# Side-chain replacements in a minibinder against a Burkholderia protein

Target, a Burkholderia carboxypeptidase regulatory-like domain-containing protein: MQQQRVSKYVLAVALAVGLVGAAYAQSDAGLPDVQQQGSVGYVSGGVGLDESTAFQRASHHWPLSLRFTGKGGEFLSGVHVSIVGHGGDEVLKADTRGPYMLVRLAPGSYKITATYNDKTQTRSVSVPAKGGAKAAFSWGG

Starting binder, 63 residues: LPLYVEIRFKGEVFEFYFENIEDALEFMRDFIKDMPPEERERVRRQFLEAMEEYLRRLAAAAQ

Predicted starting complex, target first:
């Protein structure tokens, strides 16, 4: 396709940026403010019934939904999260602010490393082009 | 109604959400394409079982 020049990409980027910002604000009612790290949007929280409910509802509209629990299913906060892409490039490094973290990132394969109380777990996830992926991390026993 | 899929593969658990069966099938084909035949069949069966459960839930909701 010889029509894949800069002008076509500029138009697509402008539309995507405007659409993404508005869509996130409307569909994320009750979530804390979404943060950005480069092109990756993320938000963490879920402390209290109202916020926990908001995260559970929004998880059906985000490409990646993470949940963090301790012994006996206790909801955790302060988990150190690192997400790396296929080539080993880090796409997100953030601390959780509750038992949930939602992440907007491109479809593909990722490894997620989560550390709580110096105990580290790594999980593979595959983010589909349509729909989303979910992963749970548990520290217990 | 979202379609939920849980796949056990190589000692890991993968969880997905899809809006419909067509999206799940498209993803499944790509997800299993490079697996050995026996592993492909095990993973394909798990997808199909989730889709069958989803269809049962849709049929119950239509009552």
């Amino acid at each position: 396709m010889q029509q894949q020049r800069v002008s076509k990409y500029v138009l697509a980027v402008a539309l995507a940026v405007g659409l993404v910002g508005a869509a996130y604000a409307q569909s994320d009612a009750g979530l804390p403010d979404v943060q950005q790290q480069g092109s990756v949007g993320y938000v963490s929280g879920g402390v209290g019934l109202d916020e926990s409910t908001a995260f559970q509802r929004a998880s059906h509209h985000w490409p990646l939904s993470l949940r963090f629990t301790g012994k006996g299913g206790e909801f955790l906060s302060g988990v150190h999260v690192s997400i790396v892409g296929h080539g080993g490039d880090e796409v997100l490094k953030a601390d959780t602010r509750g038992p949930y973290m939602l992440v907007r990132l491109a479809p593909g394969s990722y490894k997620i490393t989560a550390t709580y109380n110096d105990k580290t777990q790594t999980r593979s996830v595959s983010v589909p082009a349509k729909g989303g992926a979910k992963a749970a991390f548990s520290w217990g026993g | 109604l979202p379609l939920y899929v849980e796949i056990r593969f190589k000692g890991e658990v993968f969880e997905f959400y899809f809006e419909n069966i067509e999206d799940a099938l498209e993803f499944m084909r790509d997800f299993i394409k490079d697996m050995p035949p026996e592993e492909r069949e095990r993973v394909r069966r798990q997808f199909l079982e989730a889709m069958e459960e989803y269809l049962r839930r849709l049929a119950a909701a239509a009552q």

The target site comprises strand segments R123–V127 and G132–A136, the loop between them carrying P128 and K130, and a nearby helical turn at S59–H61. The binder's second strand pairs with the backbone of target G132 and K134, while its first helix lies against target S126, P128 and K130.

All structures and binding outcomes here are computed, and none has been tested experimentally. Each round modifies the incumbent, the best design up to that point.

## Round 1: Y4E and E15Q

Binder Y4, in the first strand, has no stable target contact; E15, in the second, packs against target K134 and pairs with its backbone. The predicted affinity conferred by Y4E and E15Q exceeds that of the starting design, and the variant becomes the incumbent.

E4 forms a salt bridge with K134, and Q15 preserves the contacts of E15. Binder P2 gains target H60, while F16 loses target P128. The acid may be better placed at position 4, although this round cannot separate the replacements.

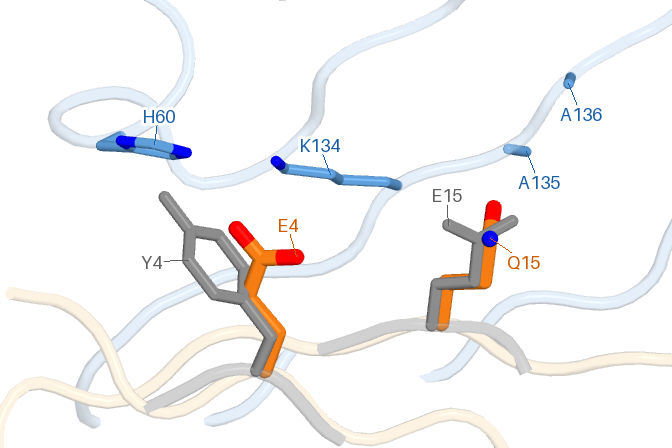
Y4E and E15Q near target H60 and K134, with old side chains gray, new ones orange and target residues blue. Each close-up shows one of several predicted models, with close polar atoms joined by dashes; the text goes by what most predictions agree on, which may be fewer bonds.

## Round 2: Q15S and D23E

Binder Q15 contacts target K134, and D23, in the first helix, rests against target K130. The variant is predicted to show weaker binding than the incumbent.

Both new residues keep these contacts, but binder E12 loses a hydrogen bond to target S124. Neither replacement can be singled out as the cause.

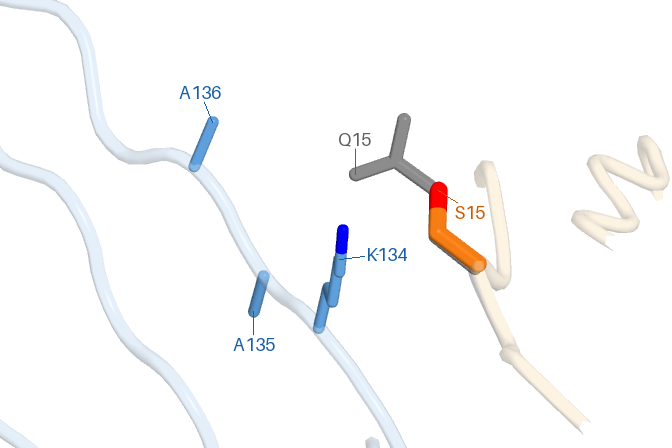
Q15S beside target K134, A135 and A136.

## Round 3: E4Y

This reversion removes the binder glutamate that pairs with target K134. One would expect the variant to bind much more weakly than the incumbent.

No reliable bound arrangement emerges. With Q15 held constant, the comparison isolates E4 and suggests that its charge pairing matters.

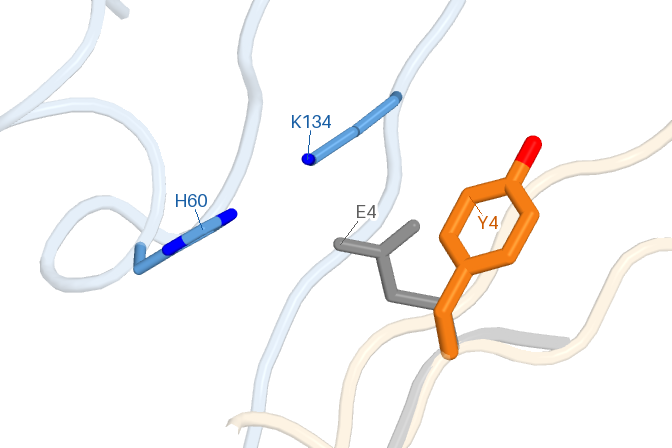
E4Y near target H60 and K134, with the variant overlaid on the earlier pose.

## Round 4: Y17W

Binder Y17, in the second strand, lies against target H60, G131, G132 and K134 and hydrogen-bonds to the backbones of W62 and G132. The computed affinity conferred by Y17W exceeds that of the incumbent, and the replacement is carried forward.

W17 keeps the packing and the G132 pairing, adds target H61, and trades the W62 bond for one to the S59 backbone. Binder E4 gains a hydrogen bond to H60. The larger indole probably fills the space between the target's helical turn and strand more completely.

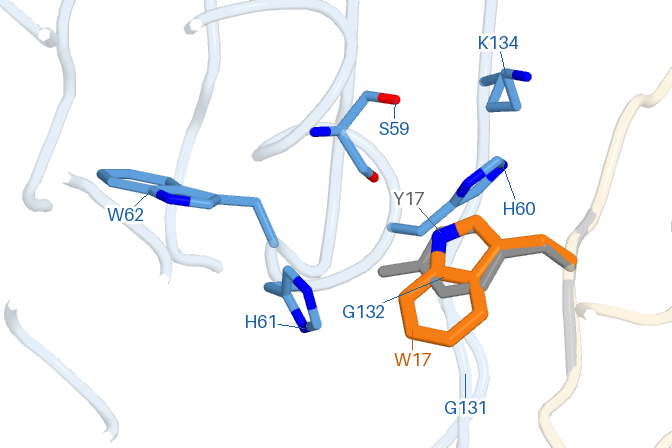
Y17W among target S59–W62, G131, G132 and K134.

## Round 5: E12R

Binder E12, early in the second strand, hydrogen-bonds to target S124, including its backbone. The E12R variant is predicted to show weaker binding than the incumbent.

R12 finds no lasting partner, and binder V13 and F14 lose their contacts with target R123 and S124, respectively. Arginine cannot accept hydrogen bonds as a carboxylate does and may be repelled by R123, loosening this end of the strand.

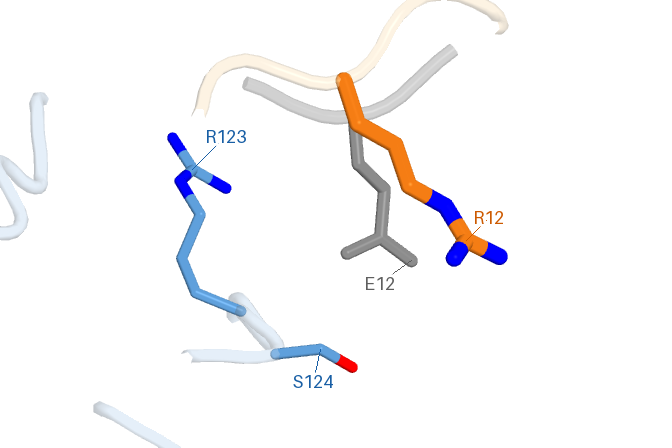
E12R beside target R123 and S124.

## Round 6: D23S

Binder D23 rests against target K130. One would expect the D23S variant to bind far more weakly than the incumbent.

S23 still touches K130, but binder F14 loses target V125 and F31 loses target S126. The binder may have shifted; the local contact does not explain so large a decline.

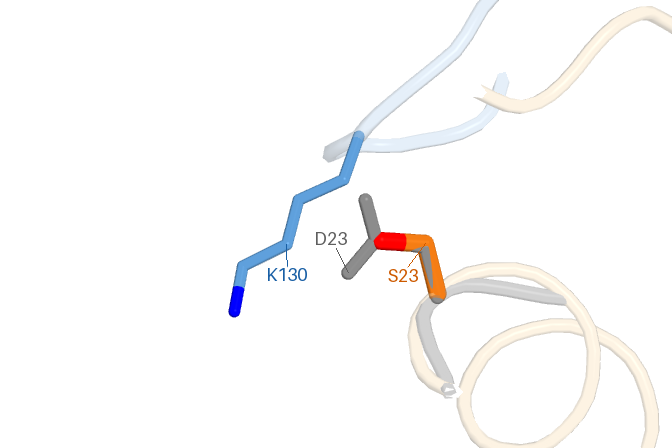
D23S beside target K130, with the old binder overlaid on the new pose.

## Round 7: P2F, F16W, P36S and E39D

Binder P2, in a loop, touches target H60, and F16, in the second strand, touches target S126 and P128. P36, in a loop, and E39, in the second helix, have no persistent target contacts. The predicted affinity conferred by this set exceeds that of the incumbent, and all four replacements are retained.

F2 stays against H60. W16 hydrogen-bonds to the S126 backbone and covers target P128, G132 and A133, while S36 and D39 remain uninvolved. Binder F27 gains S126, whereas F14 loses target V125 and W17 loses target H61. An indole offers both a broad face and a hydrogen-bond donor, making W16 a plausible contributor, but its effect is not isolated.

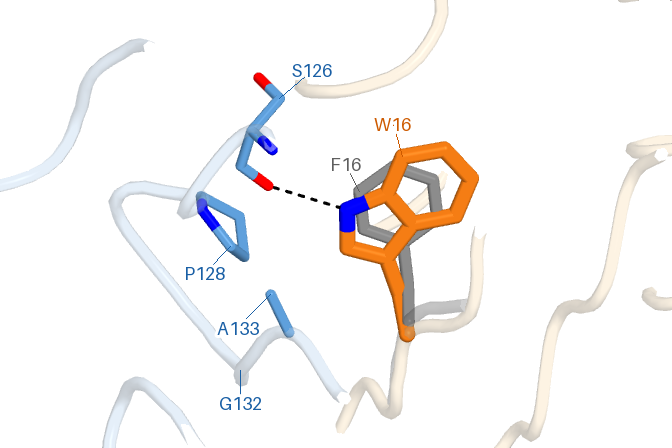
F16W against target S126, P128, G132 and A133.

## Round 8: W17N

Binder W17 packs against target H60, G131, G132 and K134 and bonds to the S59 and G132 backbones. The W17N variant is predicted to show much weaker binding than the incumbent.

N17 keeps only the backbone pairing with G132, and binder E4 loses both H60 and K134. The ring therefore appears to support neighboring interactions as well as its own.

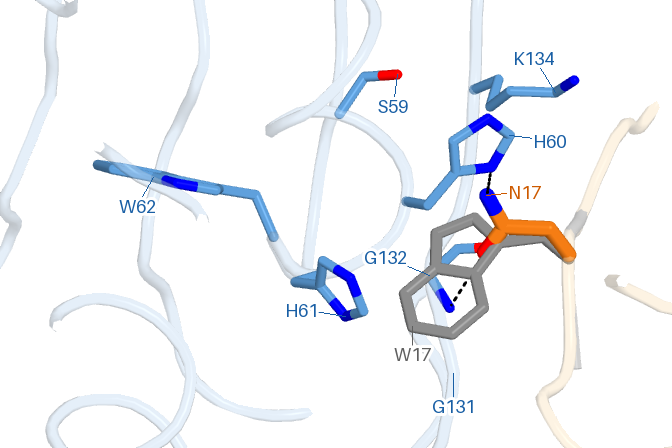
W17N among target S59–W62, G131, G132 and K134.

## Round 9: F18W

Binder F18, in the second strand, lies against target P128. One would expect the F18W variant to bind about as tightly as the incumbent, which stays in place.

W18 keeps P128, reaches target G131 and hydrogen-bonds to the K130 backbone, and binder F14 regains target V125. However, W17 loses its bond to target S59 and E26 its salt bridge with K130, so gains and losses may cancel.

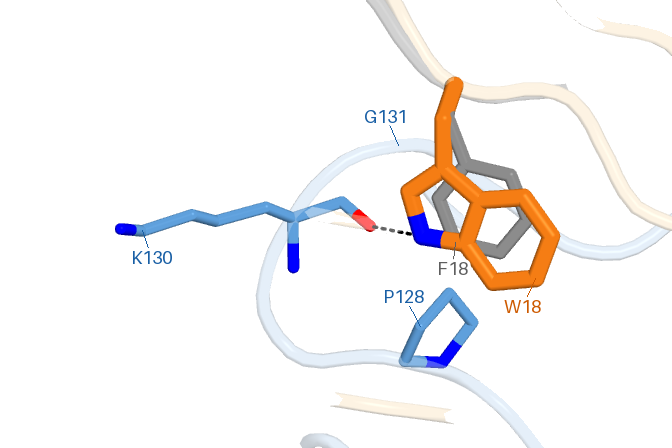
F18W beside target P128, K130 and G131.

## Round 10: D23Q

Binder D23 contacts target K130 from the first helix. The modeled affinity conferred by D23Q roughly equals that of the incumbent, and the replacement is not adopted.

Q23 maintains the contact, although binder E26 loses its salt bridge with K130. A negative charge at position 23 seems dispensable, so charge loss alone is unlikely to explain the serine result.

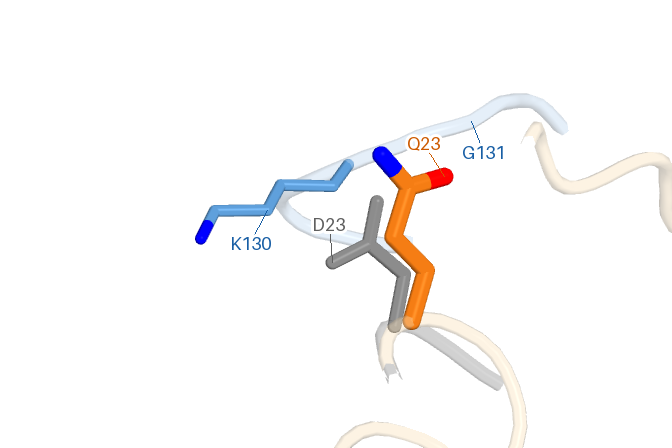
D23Q beside target K130 and G131.

## Round 11: E12P and F18L

Binder E12 bonds to the backbone of target S124, and F18 touches target P128. The variant is predicted to show far weaker binding than the incumbent.

Its placement on the target is uncertain. Proline could distort the strand, and leucine lacks a flat face for P128; either or both may be responsible.

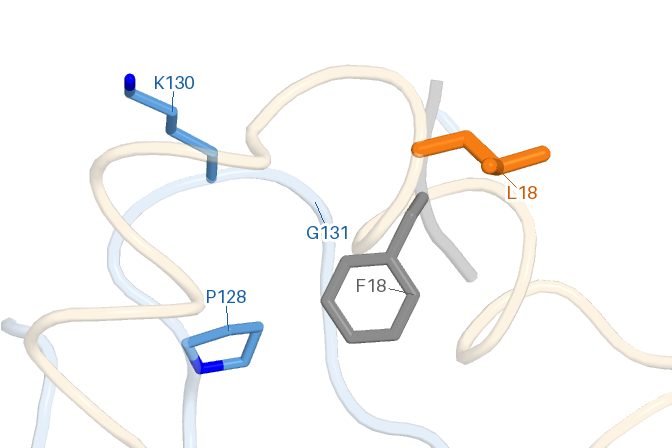
F18L near target P128, K130 and G131, with the variant overlaid on the earlier pose.

## Round 12: E4P, F14L, F18W and F27L

Binder E4 engages target H60 and K134, F14 touches target S124, F18 touches target P128, and F27, in the first helix, covers S126 and P128. One would expect the variant to bind much more weakly than the incumbent.

No dependable complex is obtained. F18W is tolerated alone, so suspicion falls on the others, which remove the acid and two rings and put proline into a strand.

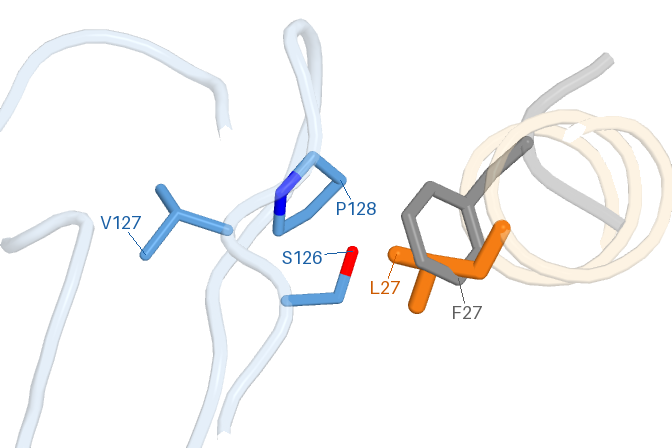
F27L near target S126–P128, with the variant overlaid on the earlier pose.

## Round 13: E4Y and F31E

Binder E4 bonds to target H60 and K134, while F31, in the first helix, rests on target S126. The predicted affinity conferred by this pair trails that of the incumbent by a wide margin.

The binding mode is unresolved. E4Y has a similar effect alone in round 3, so little can be concluded about F31E.

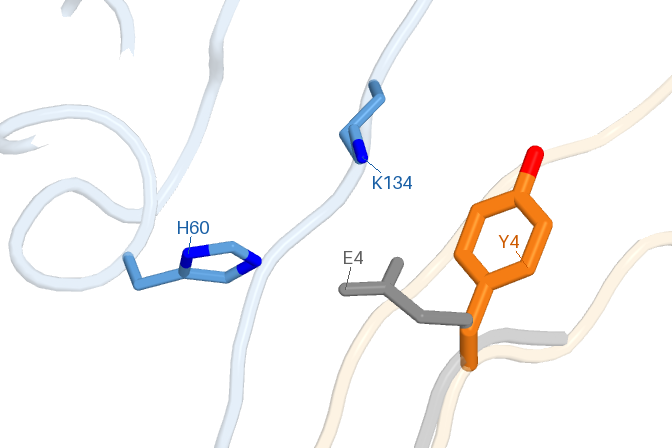
E4Y near target H60 and K134, with the variant overlaid on the earlier pose.

## Round 14: E26Q

Binder E26, in the first helix, forms a salt bridge with target K130. The E26Q variant is expected to show binding on par with the incumbent, which is kept.

Q26 has no consistent target contact. The bridge apparently adds little, perhaps because water competes for this loop lysine.

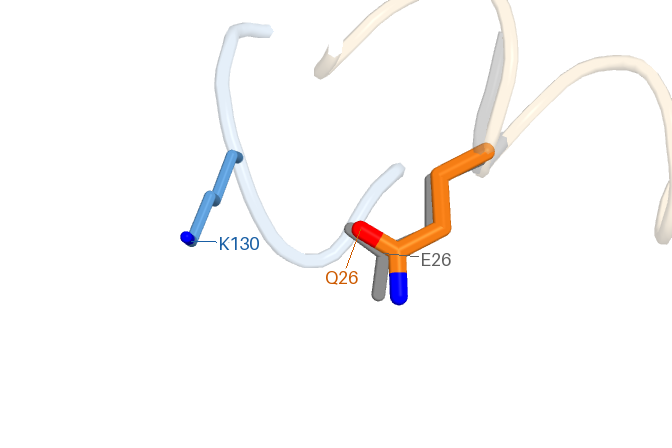
E26Q beside target K130.

## Round 15: F2Y, E4D, F18E and F27E

Binder F2 touches target H60, E4 engages H60 and K134, and F18 and F27 meet target P128, with F27 also on S126. One would expect the variant to bind far more weakly than the incumbent.

It cannot be positioned with confidence. Carboxylates are poor partners for a nonpolar proline ring, and aspartate shortens the reach of position 4, but the individual effects are unknown.

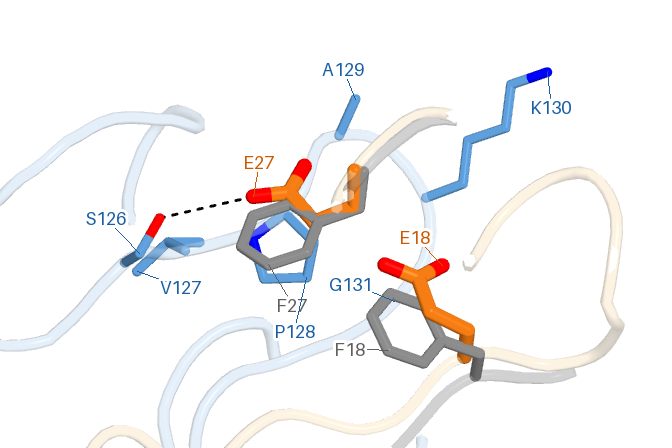
F18E and F27E near target S126–G131.

## Round 16: W17D

Binder W17 spans the gap from target S59 and H60 to G131, G132 and K134. The computed affinity conferred by W17D trails that of the incumbent.

D17 keeps the G132 pairing, hydrogen-bonds to H60 and packs against K134 with a salt bridge, while binder E4 loses those last two partners. Binder F14 regains target V125. The new charge pair may partly offset the missing ring, which would explain a milder decline than with asparagine.

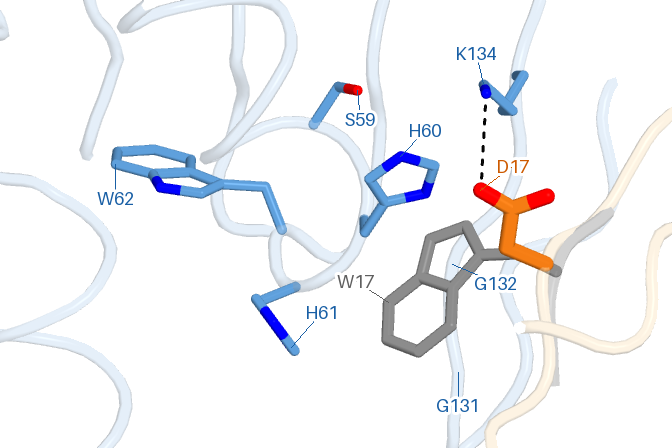
W17D among target S59–W62, G131, G132 and K134.

## Round 17: W17Q

The binder indole lying between target H60 and K134 is here exchanged for an amide. The W17Q variant is predicted to show much weaker binding than the incumbent.

Q17 hydrogen-bonds to target S59, H60 and G132 and touches H60 and K134, but no longer packs against G131 or G132. Binder E4 again loses its partners. Hydrogen bonds seem unable to substitute for the ring's surface.

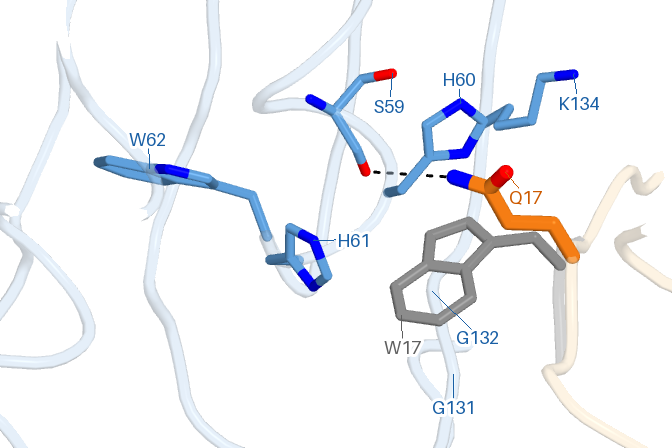
W17Q among target S59–W62, G131, G132 and K134.

## Round 18: W16T and W17Q

Binder W16 contacts target S126, P128, G132 and A133, and W17 reaches across to target S59 and H60. One would expect the variant to bind far more weakly than the incumbent.

No credible docking results. Both central indoles are gone, but W17Q is already very costly alone, leaving the share of W16T undetermined.

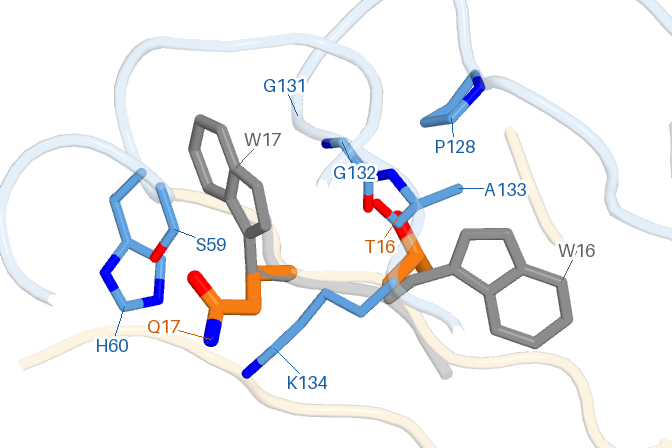
W16T and W17Q near target H60, P128 and G131–K134, with the variant overlaid on the earlier pose.

## Round 19: E26H and F27R

Binder E26 pairs with target K130, and F27 covers target S126 and P128. The predicted affinity conferred by this pair falls far below that of the incumbent.

The models give no trustworthy orientation. Because the E26 bridge appears dispensable, F27R is the likelier cause, exchanging a nonpolar ring for a positive charge near K130, though an effect of histidine is not excluded.

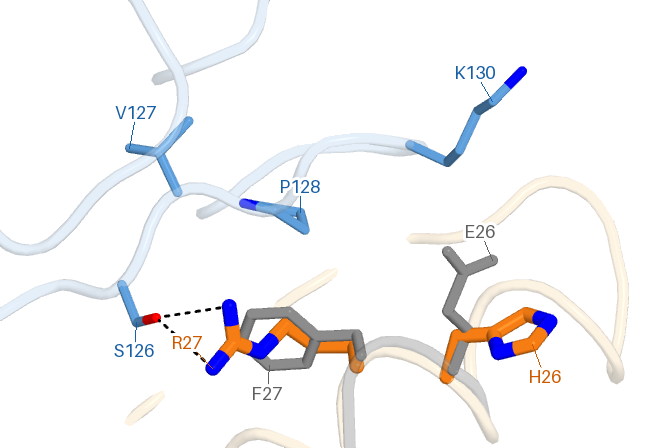
E26H and F27R near target S126–P128 and K130, with the variant overlaid on the earlier pose.

## Final design

The best design is that of round 7, carrying P2F, Y4E, E15Q, F16W, Y17W, P36S and E39D. Its interface is modeled with confidence, and its predicted binding is far stronger than that of the starting design.

Final binder: LFLEVEIRFKGEVFQWWFENIEDALEFMRDFIKDMSPEDRERVRRQFLEAMEEYLRRLAAAAQ

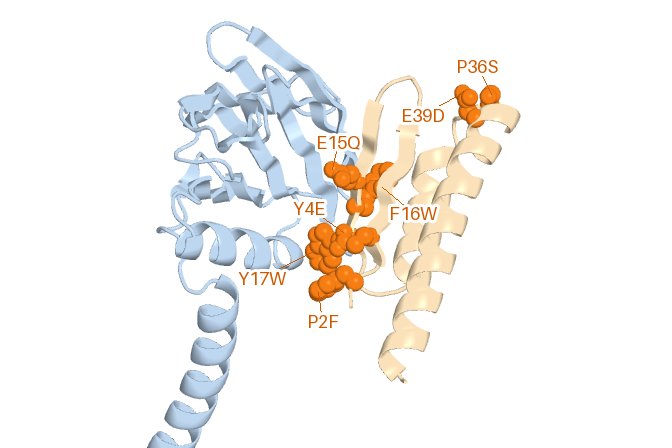
The final complex, with the target pale blue, the binder pale orange and side chains that differ from the start as orange spheres.

## What the target wants

The predictions favor a binder strand paired with the backbone of target R123, G132 and K134. The clearest side-chain preferences are tryptophan at binder position 17, between target H60 and K134, and glutamate at position 4, engaging the same residues. Glutamate is also preferred to arginine at position 12, beside target S124.

Aromatic residues at binder positions 16, 18 and 27 surround target P128, with F2, F14 and F31 extending the interface. Their individual importance is less certain, and position 18 accepts phenylalanine or tryptophan. Near target K130, glutamine can replace either D23 or E26 at little predicted cost.

The models disfavor small or flexible polar residues at binder position 17, tyrosine at 4 and serine at 23. On evidence from combined replacements only, they also argue against proline in the binder's strands and against smaller or charged residues in place of the rings around target P128.